# Replacements in an antibody Fv against a Calditrichota MerR family regulator

The target, a MerR family transcriptional regulator or one domain of it: MKGQFFMDEIVRVTMNIDQAELLKVREVCELLSISPHTLRYWEKEFEGYLNPYRSKGGHRLYDDHNIRKLLEIRFLLKEELYSINGAKNRLNISARNR

The starting antibody Fv: VH: QVQLQESGPGLVKPSETLSLTCTVSGGSIRFSPYLWGWIRQPPGKGLEWIGSIHYTGTTFYNPSLKSRVTISVDTSKNQFSLKMNSMTAADTAVYYCARALAYPDPRNPNSVLYYFDYWGQGTLVTVSS VL: QSALTQPPSVSGAPGQRVAISCTGSSADVGAGNNVHWYQQLPRTAPKLLIYGSSSRPSGVPDRFSGSQSGTSASLVITGLQPEDEADYFCQSIDYSAEAIVFGTGTKVTVL

Computed backbone of the complex, before any changes:
Amino acid sequence: MKGQFFMDEIVRVTMNIDQAELLKVREVCELLSISPHTLRYWEKEFEGYLNPYRSKGGHRLYDDHNIRKLLEIRFLLKEELYSINGAKNRLNISARNR
Amino acid sequence: QVQLQESGPGLVKPSETLSLTCTVSGGSIRFSPYLWGWIRQPPGKGLEWIGSIHYTGTTFYNPSLKSRVTISVDTSKNQFSLKMNSMTAADTAVYYCARALAYPDPRNPNSVLYYFDYWGQGTLVTVSS
Amino acid sequence: QSALTQPPSVSGAPGQRVAISCTGSSADVGAGNNVHWYQQLPRTAPKLLIYGSSSRPSGVPDRFSGSQSGTSASLVITGLQPEDEADYFCQSIDYSAEAIVFGTGTKVTVL
């Protein structure tokens, strides 16, 4: 495909986080343009698929793996207008969180 | 809240090199999904992407400008910079720095979303003798 | 010869609907690519208005909507207000040129 090197290099750097800092809830909400309530709701609905870390103080922390999954979820729910259950089916996730 | 601020000279003589710095505050430049871009706008005209840089140093340049553009990053200062050689009157423009999000399109793995969510206020650079 | 073409201007009275098209010059620019939209108020920096063809960032009013079909994208402003008077730019990737490209820009005038 035309531009494949351009796209591959963009993805290589933006999705390969060797030394990136983990994000807190506020930073994730800014990046995704969603509210904290929406993020918490998605974490509940997609439990087991989204696995954020916890800081020493109990605050949620997000690595690149979780951010990539959150971007997929947002796209399916906001752009493709899937229901929660439809998005789970599209992502091949069990309806139960395990 | 993330803020971006351009700094550098507003007047450049023909054939000289433009040097601009963007200082990022309220957030870290060291986050992989972000790219840090330079965009310019000649007075009364449209927007032209100059290039972008990842905090690791990887650059992406507009091919039409690539031969005379260098973008660099200094993570210790939370800054990125633009150098543009051989300036002419056609390069007179407002120069913006901006943060971009870039990630794979979940619908089409062969394409990328790439958009600029925060912009600096811009700095006018006039090329005049 | 811009890769993304917009009408130079559109106008409407307060409360009316205006639409701005953004058309790619080839399949490598418009078809299947996400189109993003920016609002530029007079003497200010552009501001992200729509991303991913139809998504609004937090704080953007719902009277702004975006859509995409084929090689063309559209920004619609309903309930036009005086503060909507601005320049509007679409933006996408030109895969064949390997560059980020902006549309030619549309001036919205509120009568």
């Amino acid at each position: 495909m035309k531009g494949q090197f351009f796209m591959d290099e963009i993805v290589r750097v933006t999705m390969n986080i060797d030394q990136a800092e983990l994000l807190k809830v506020r930073e994730v909400c800014e990046l995704l343009s969603i509210s904290p309530h929406t993020l918490r709701y998605w974490e509940k609905e997609f439990e087991g698929y989204l696995n954020p870390y916890r800081s020493k103080g109990g605050h949620r922390l997000y690595d690149d793996h979780n951010i990539r999954k959150l971007l997929e979820i947002r796209f399916l729910l906001k752009e493709e207008l899937y229901s929660i259950n439809g998005a789970k089916n599209r992502l091949n996730i069990s309806a139960r969180n395990r | 809240q993330v803020q971006l601020q351009e700094s550098g000279p507003g007047l450049v003589k023909p054939s000289e090199t433009l040097s601009l710095t963007c200082t990022v505050s309220g957030g870290s430049i060291r986050f992989s999904p972000y790219l840090w871009g330079w965009i310019r706008q000649p007075p009364g005209k449209g927007l032209e992407w100059i290039g972008s840089i990842h905090y690791t140093g990887t650059t992406f340049y507009n091919p039409s400008l690539k031969s005379r553009v260098t973008i660099s990053v200094d993570t210790s200062k939370n800054q990125f910079s633009l150098k543009m050689n051989s300036m002419t009157a056609a390069d007179t423009a407002v120069y913006y720095c901006a943060r971009a999000l870039a990630y794979p399109d979940p619908r089409n793995p062969n394409s990328v979303l790439y958009y600029f969510d925060y912009w600096g206020q811009g700095t006018l650079v006039t090329v005049s003798s | 010869q811009s890769a993304l073409t917009q009408p130079p201007s559109v106008s409407g009275a307060p409360g009316q609907r205006v639409a701005i098209s953004c058309t790619g010059s080839s399949a490598d620019v418009g078809a299947g690519n996400n189109v993003h939209w920016y609002q530029q108020l007079p003497r200010t920096a552009p501001k992200l208005l729509i991303y991913g063809s139809s998504s609004r960032p937090s704080g953007v009013p719902d009277r702004f909507s975006g859509s995409q079909s084929g090689t063309s994208a559209s920004l619609v402003i309903t309930g036009l207000q005086p503060e909507d008077e601005a320049d509007y730019f679409c933006q996408s990737i030109d895969y064949s040129a390997e560059a980020i490209v902006f549309g030619t820009g549309t001036k919205v005038t509120v009568l």

Numbering runs sequentially along each chain. The site is mostly helical. The heavy chain lies across target residues Phe6 to Thr14, Leu31, Leu71, Arg74 and Phe75, while the light chain meets mainly Phe6, Met7 and Arg74. All structures and binding changes here are computed, not measured.

## Round 1: heavy-chain Pro33His/Thr58Ile, light-chain Glu98Ser

Q: Pro33 touches target Leu31, Thr58 target Val13, and Glu98 target Gly3 and Phe6. Do these replacements improve, impair or maintain predicted binding?

A: They likely impair it. No reliable pose emerges, so the cause is unclear. The starting design stays.

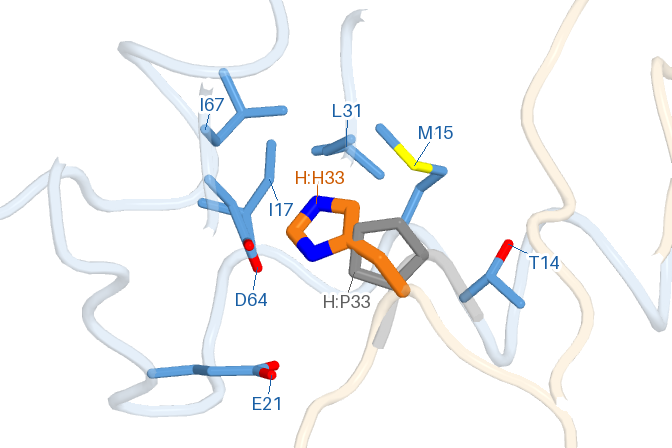
Heavy-chain Pro33His near target Leu31, Asp64 and Ile67, with old side chains gray, new ones orange and target residues blue. The close-ups each come from a single predicted structure, whose polar contacts are dashed; the discussion ignores those that don't recur across predictions.

## Round 2: heavy-chain His54Phe

Q: His54 rests on target Val13 and hydrogen-bonds to its backbone. Does predicted binding drop with phenylalanine?

A: Yes, it drops, and again the pose is uncertain. A larger, nonpolar ring may fit poorly here.

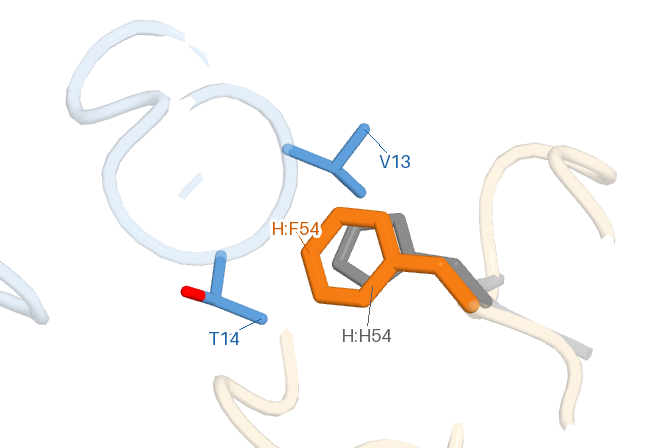
Heavy-chain His54Phe beside target Val13 and Thr14.

## Round 3: heavy-chain Leu101Tyr/Tyr115His, light-chain Ser54Asn

Q: Leu101 contacts target Leu31, Tyr115 hydrogen-bonds to target Arg74, and Ser54 grazes target Glu79. Do these replacements leave predicted binding unchanged?

A: No, it goes down. Tyr101 only brushes target Leu71, and His115 and Asn54 make no lasting contact. Weaker coverage of target Leu31 and Arg74 may be responsible.

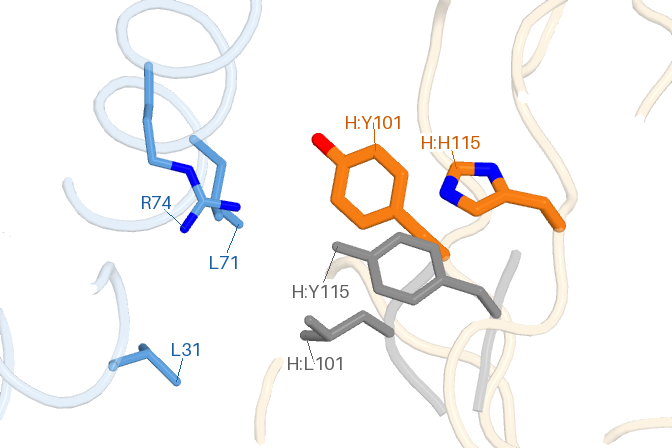
Heavy-chain Leu101Tyr/Tyr115His with target Leu31, Leu71 and Arg74.

## Round 4: heavy-chain Tyr103Leu

Q: Tyr103 lies against target Leu71 and hydrogen-bonds to target Arg74. What is the expected outcome with leucine?

A: Improved binding is predicted. Leu103 gives up the hydrogen bond but touches both Leu31 and Leu71 of the target, probably suiting this nonpolar patch in the current pose. This becomes the best design so far.

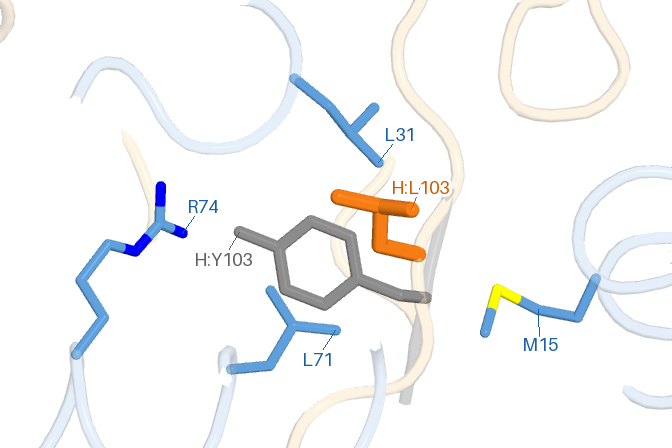
Heavy-chain Tyr103Leu among target Met15, Leu31, Leu71 and Arg74.

## Round 5: heavy-chain Ser111Arg

Q: Ser111 skims target Met7. Is arginine likely to harm binding?

A: No, it is predicted to be neutral. Arg111 leans on target Met7 and hydrogen-bonds to target Gln4, perhaps gaining too little to pay for ordering a flexible side chain. Serine stays.

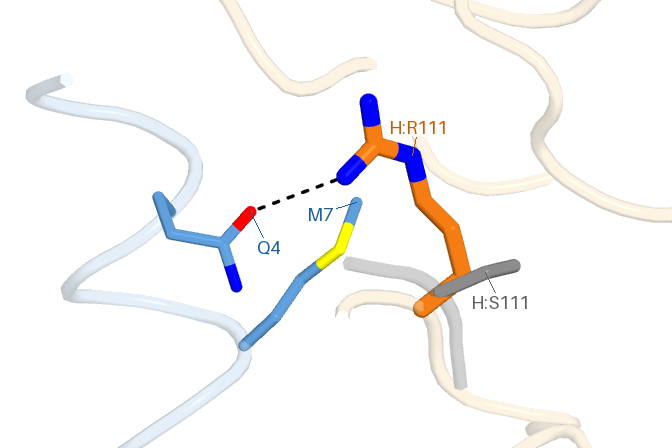
Heavy-chain Ser111Arg with target Gln4 and Met7.

## Round 6: heavy-chain Leu103Val

Q: Leu103 spans target Leu31 and Leu71. Does valine improve, impair or maintain predicted binding?

A: It likely impairs it. Val103 contacts target Met15 and Leu71 but loses Leu31, suggesting it is too short for this space. Leucine stays.

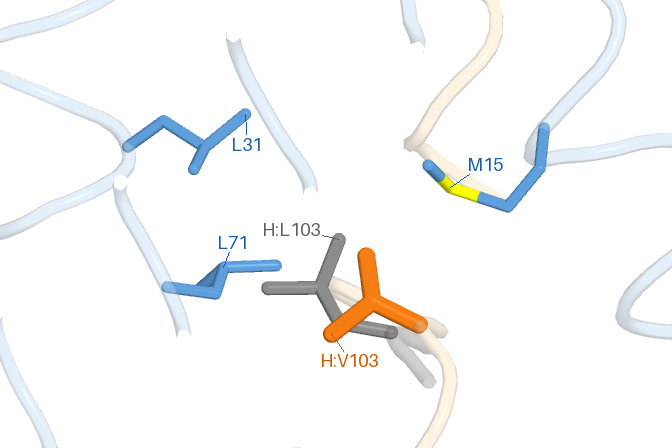
Heavy-chain Leu103Val with target Met15, Leu31 and Leu71.

## Round 7: heavy-chain Tyr34Ile/His54Ser/Arg99Lys

Q: Tyr34 sits on target Leu31, His54 bonds to the target's Val13 backbone, and Arg99 forms a salt bridge with target Glu30. Does predicted binding drop for this variant?

A: Yes, it drops steeply against the best design so far. The pose moves, the salt bridge disappears, and all three smaller side chains hardly reach the target. Their separate costs cannot be distinguished.

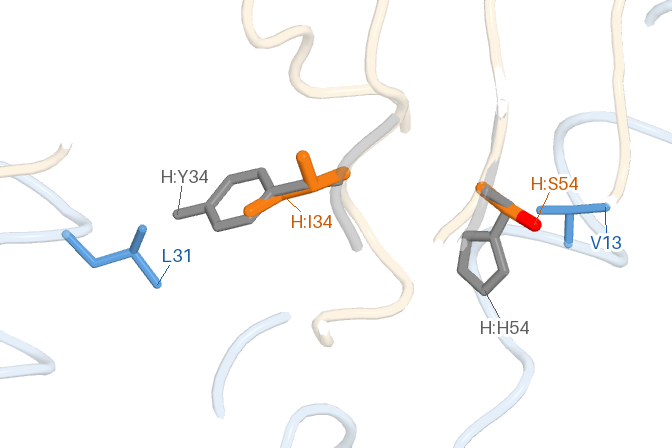
Heavy-chain Tyr34Ile/His54Ser near target Val13 and Leu31, with the old binder superposed on the new pose.

## Round 8: heavy-chain Tyr34Phe

Q: Tyr34 contacts target Leu31. Does removing its hydroxyl leave predicted binding unchanged?

A: No, it goes down sharply. Phe34 still meets target Leu31, but the pose shifts and heavy-chain Tyr55 loses its hydrogen bond to target Glu21. The hydroxyl seems to matter, though the contacts do not show why.

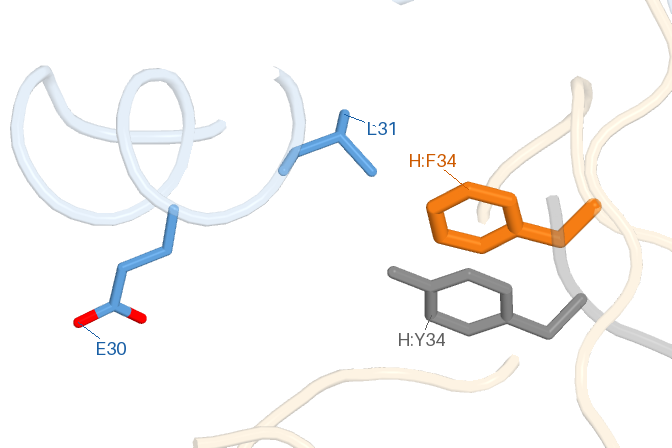
Heavy-chain Tyr34Phe beside target Glu30 and Leu31.

## Round 9: heavy-chain His54Tyr

Q: His54 touches target Val13 and bonds to its backbone. What is the expected outcome with tyrosine?

A: Severely impaired binding is predicted. Tyr54 spreads over target Val13, Thr14 and Ile17 without that bond, and the binder moves. As with phenylalanine, the ring may be too bulky.

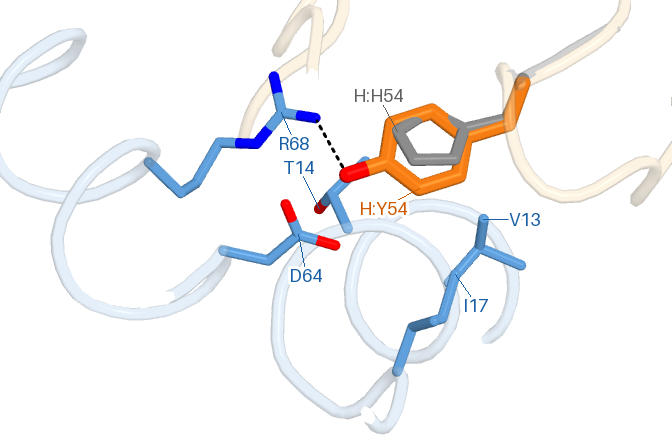
Heavy-chain His54Tyr near target Val13, Thr14 and Ile17, with the old binder superposed on the new pose.

## Round 10: light-chain Glu98Tyr

Q: Glu98 now contacts target Lys2 and Phe6. Is tyrosine likely to harm binding?

A: No, it is likely neutral. Tyr98 keeps target Phe6 and trades Lys2 for Gly3, suggesting a tolerant position. Glutamate stays.

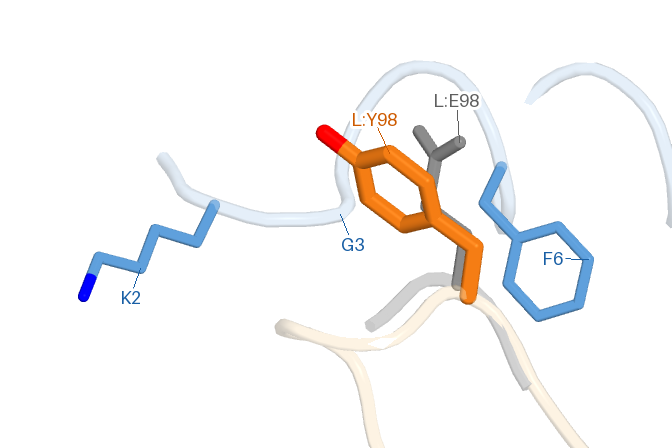
Light-chain Glu98Tyr with target Lys2, Gly3 and Phe6.

## Round 11: heavy-chain Pro33Tyr/Tyr34Ile, light-chain Glu98Ser

Q: Pro33 and Tyr34 both touch target Leu31, and Glu98 touches target Lys2 and Phe6. Do these replacements improve, impair or maintain predicted binding?

A: They likely impair it. In a shifted pose, Tyr33 reaches target Leu31, Asp64, Ile67 and Leu71, Ile34 scarcely meets Leu31, and Ser98 retains Phe6. Given round 8, losing Tyr34 is a plausible cause.

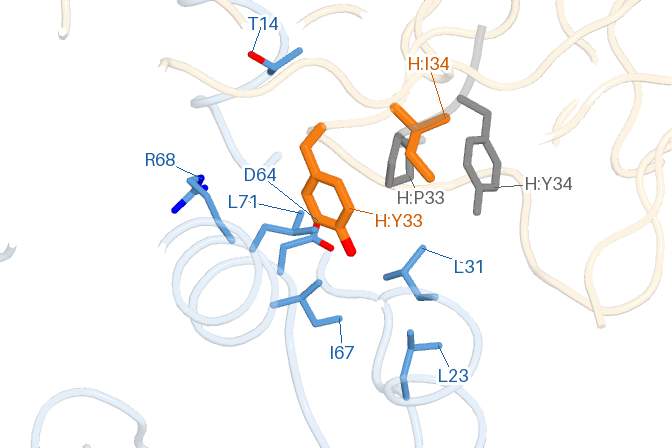
Heavy-chain Pro33Tyr/Tyr34Ile with target Leu31, Asp64, Ile67 and Leu71.

## Round 12: heavy-chain Phe31Trp/Leu35Met, light-chain Tyr51Lys

Q: Phe31 contacts target Leu23 and Glu27, Leu35 target Thr14, and Tyr51 target Arg74. Does predicted binding drop for this variant?

A: Yes, it drops. The pose changes, with Trp31 on target Leu23 and Leu31 and Met35 still on Thr14. Lys51 forms a salt bridge with target Glu79 but sits near positively charged Arg74, so repulsion may contribute.

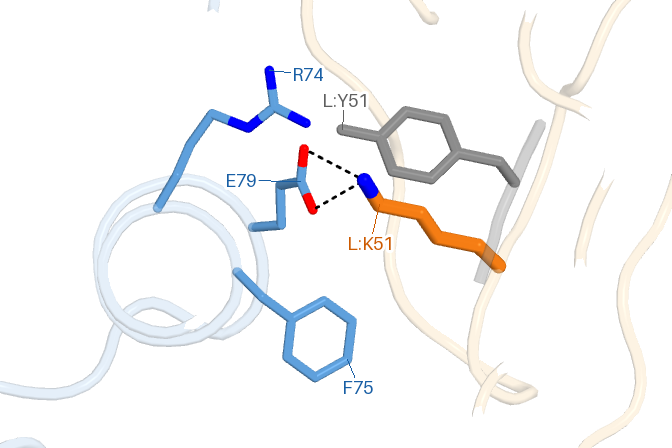
Light-chain Tyr51Lys with target Arg74, Phe75 and Glu79.

## Round 13: heavy-chain Ser32Gln

Q: Ser32 lightly brushes target Val13, Thr14, Asn16 and Glu21. Does glutamine leave predicted binding unchanged?

A: Yes, about unchanged. Gln32 hydrogen-bonds to the target backbone at Val13 and Asn16 and touches Ile17. Heavy-chain His54 and Phe60 lose contacts with target Val13, so gains and losses may cancel. Serine stays.

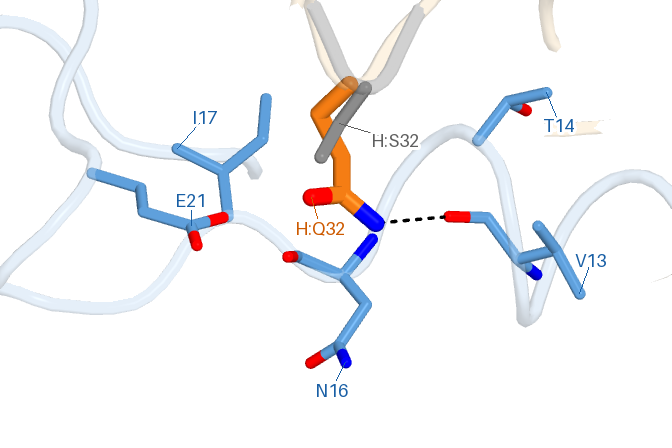
Heavy-chain Ser32Gln near target Val13, Asn16 and Ile17.

## Round 14: heavy-chain Pro33Leu

Q: Pro33 rests on target Leu31. What is the expected outcome with leucine?

A: Improved binding is predicted. The pose shifts, Leu33 meets target Asp64 and Ile67, and heavy-chain Arg30 pairs its backbone with that of target Glu21. Heavy-chain Tyr34 and Leu35 lose contacts, but a loop freed from proline's constraint may settle better overall. This becomes the best design so far.

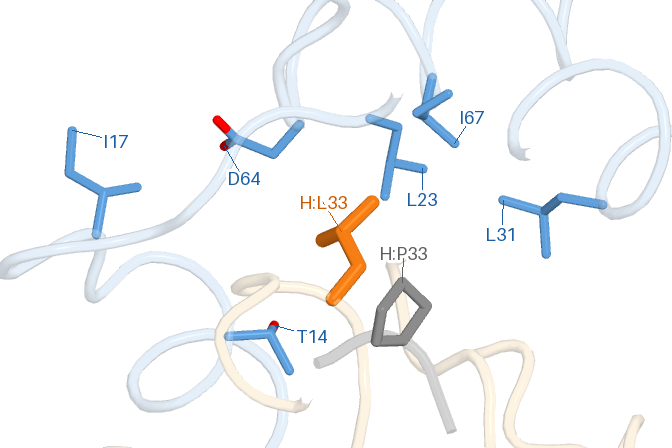
Heavy-chain Pro33Leu near target Leu31, Asp64 and Ile67.

## Round 15: heavy-chain Arg30Lys/Leu35Phe/Leu103Tyr

Q: Arg30 makes a salt bridge and backbone bond with target Glu21, Leu35 grazes target Val13, and Leu103 now touches target Arg68 and Leu71. Are these replacements likely to harm binding?

A: No, they are likely beneficial, and are kept. Lys30 loses the salt bridge, retains the backbone bond and adds a bond to the target's Gln19 backbone. Phe35 covers target Ile10, Val13 and Thr14, while Tyr103 regains its hydrogen bond to target Arg74. Fuller packing may help, but no single replacement can take the credit.

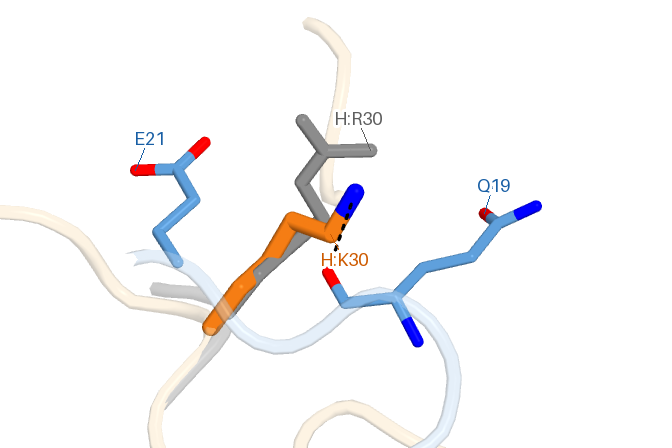
Heavy-chain Arg30Lys beside target Gln19 and Glu21.

## What this target wants

The best design overall carries heavy-chain Arg30Lys/Pro33Leu/Leu35Phe, with position 103 back to tyrosine. Its interface is modelled with confidence, and its predicted binding is far better than the start's.

Its sequence: VH: QVQLQESGPGLVKPSETLSLTCTVSGGSIKFSLYFWGWIRQPPGKGLEWIGSIHYTGTTFYNPSLKSRVTISVDTSKNQFSLKMNSMTAADTAVYYCARALAYPDPRNPNSVLYYFDYWGQGTLVTVSS VL: QSALTQPPSVSGAPGQRVAISCTGSSADVGAGNNVHWYQQLPRTAPKLLIYGSSSRPSGVPDRFSGSQSGTSASLVITGLQPEDEADYFCQSIDYSAEAIVFGTGTKVTVL

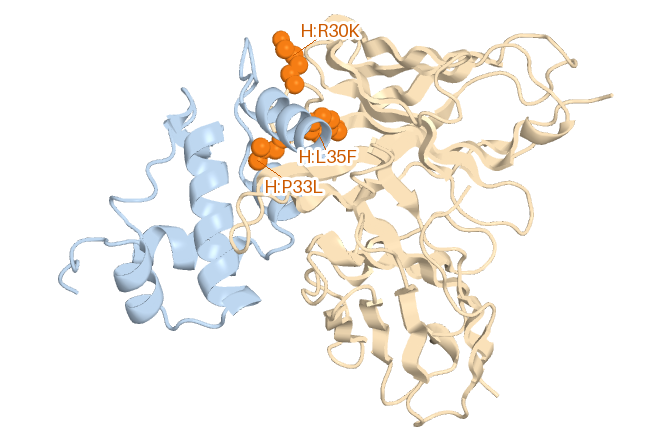
The whole final complex, with the target pale blue, the binder pale orange and side chains differing from the start as orange spheres.

The predictions favor nonpolar and aromatic cover for the target's helices. Heavy-chain Phe35, Phe60 and Tyr114 cover the stretch from target Phe6 to Thr14, where Leu33 also ends up. Heavy-chain Phe31, Tyr34 and Leu101 gather on target Leu31. Heavy-chain position 103 needs enough reach beside target Leu71, from leucine or tyrosine, perhaps depending on the pose.

Polar contacts complete the site. Heavy-chain Lys30 and Tyr55 bond to the target's loop backbone from Asp18 to Glu21. Heavy-chain Tyr103 and light-chain Tyr51 hydrogen-bond to target Arg74, and heavy-chain Arg107 pairs with target Glu79 and Glu80.

On the heavy chain, the predictions favor keeping Tyr34, and avoiding larger rings than histidine at 54 and valine at 103. More tentatively, they discourage positive charge beside target Arg74. Extra contacts alone, as at heavy-chain 32 and 111, bring no predicted gain.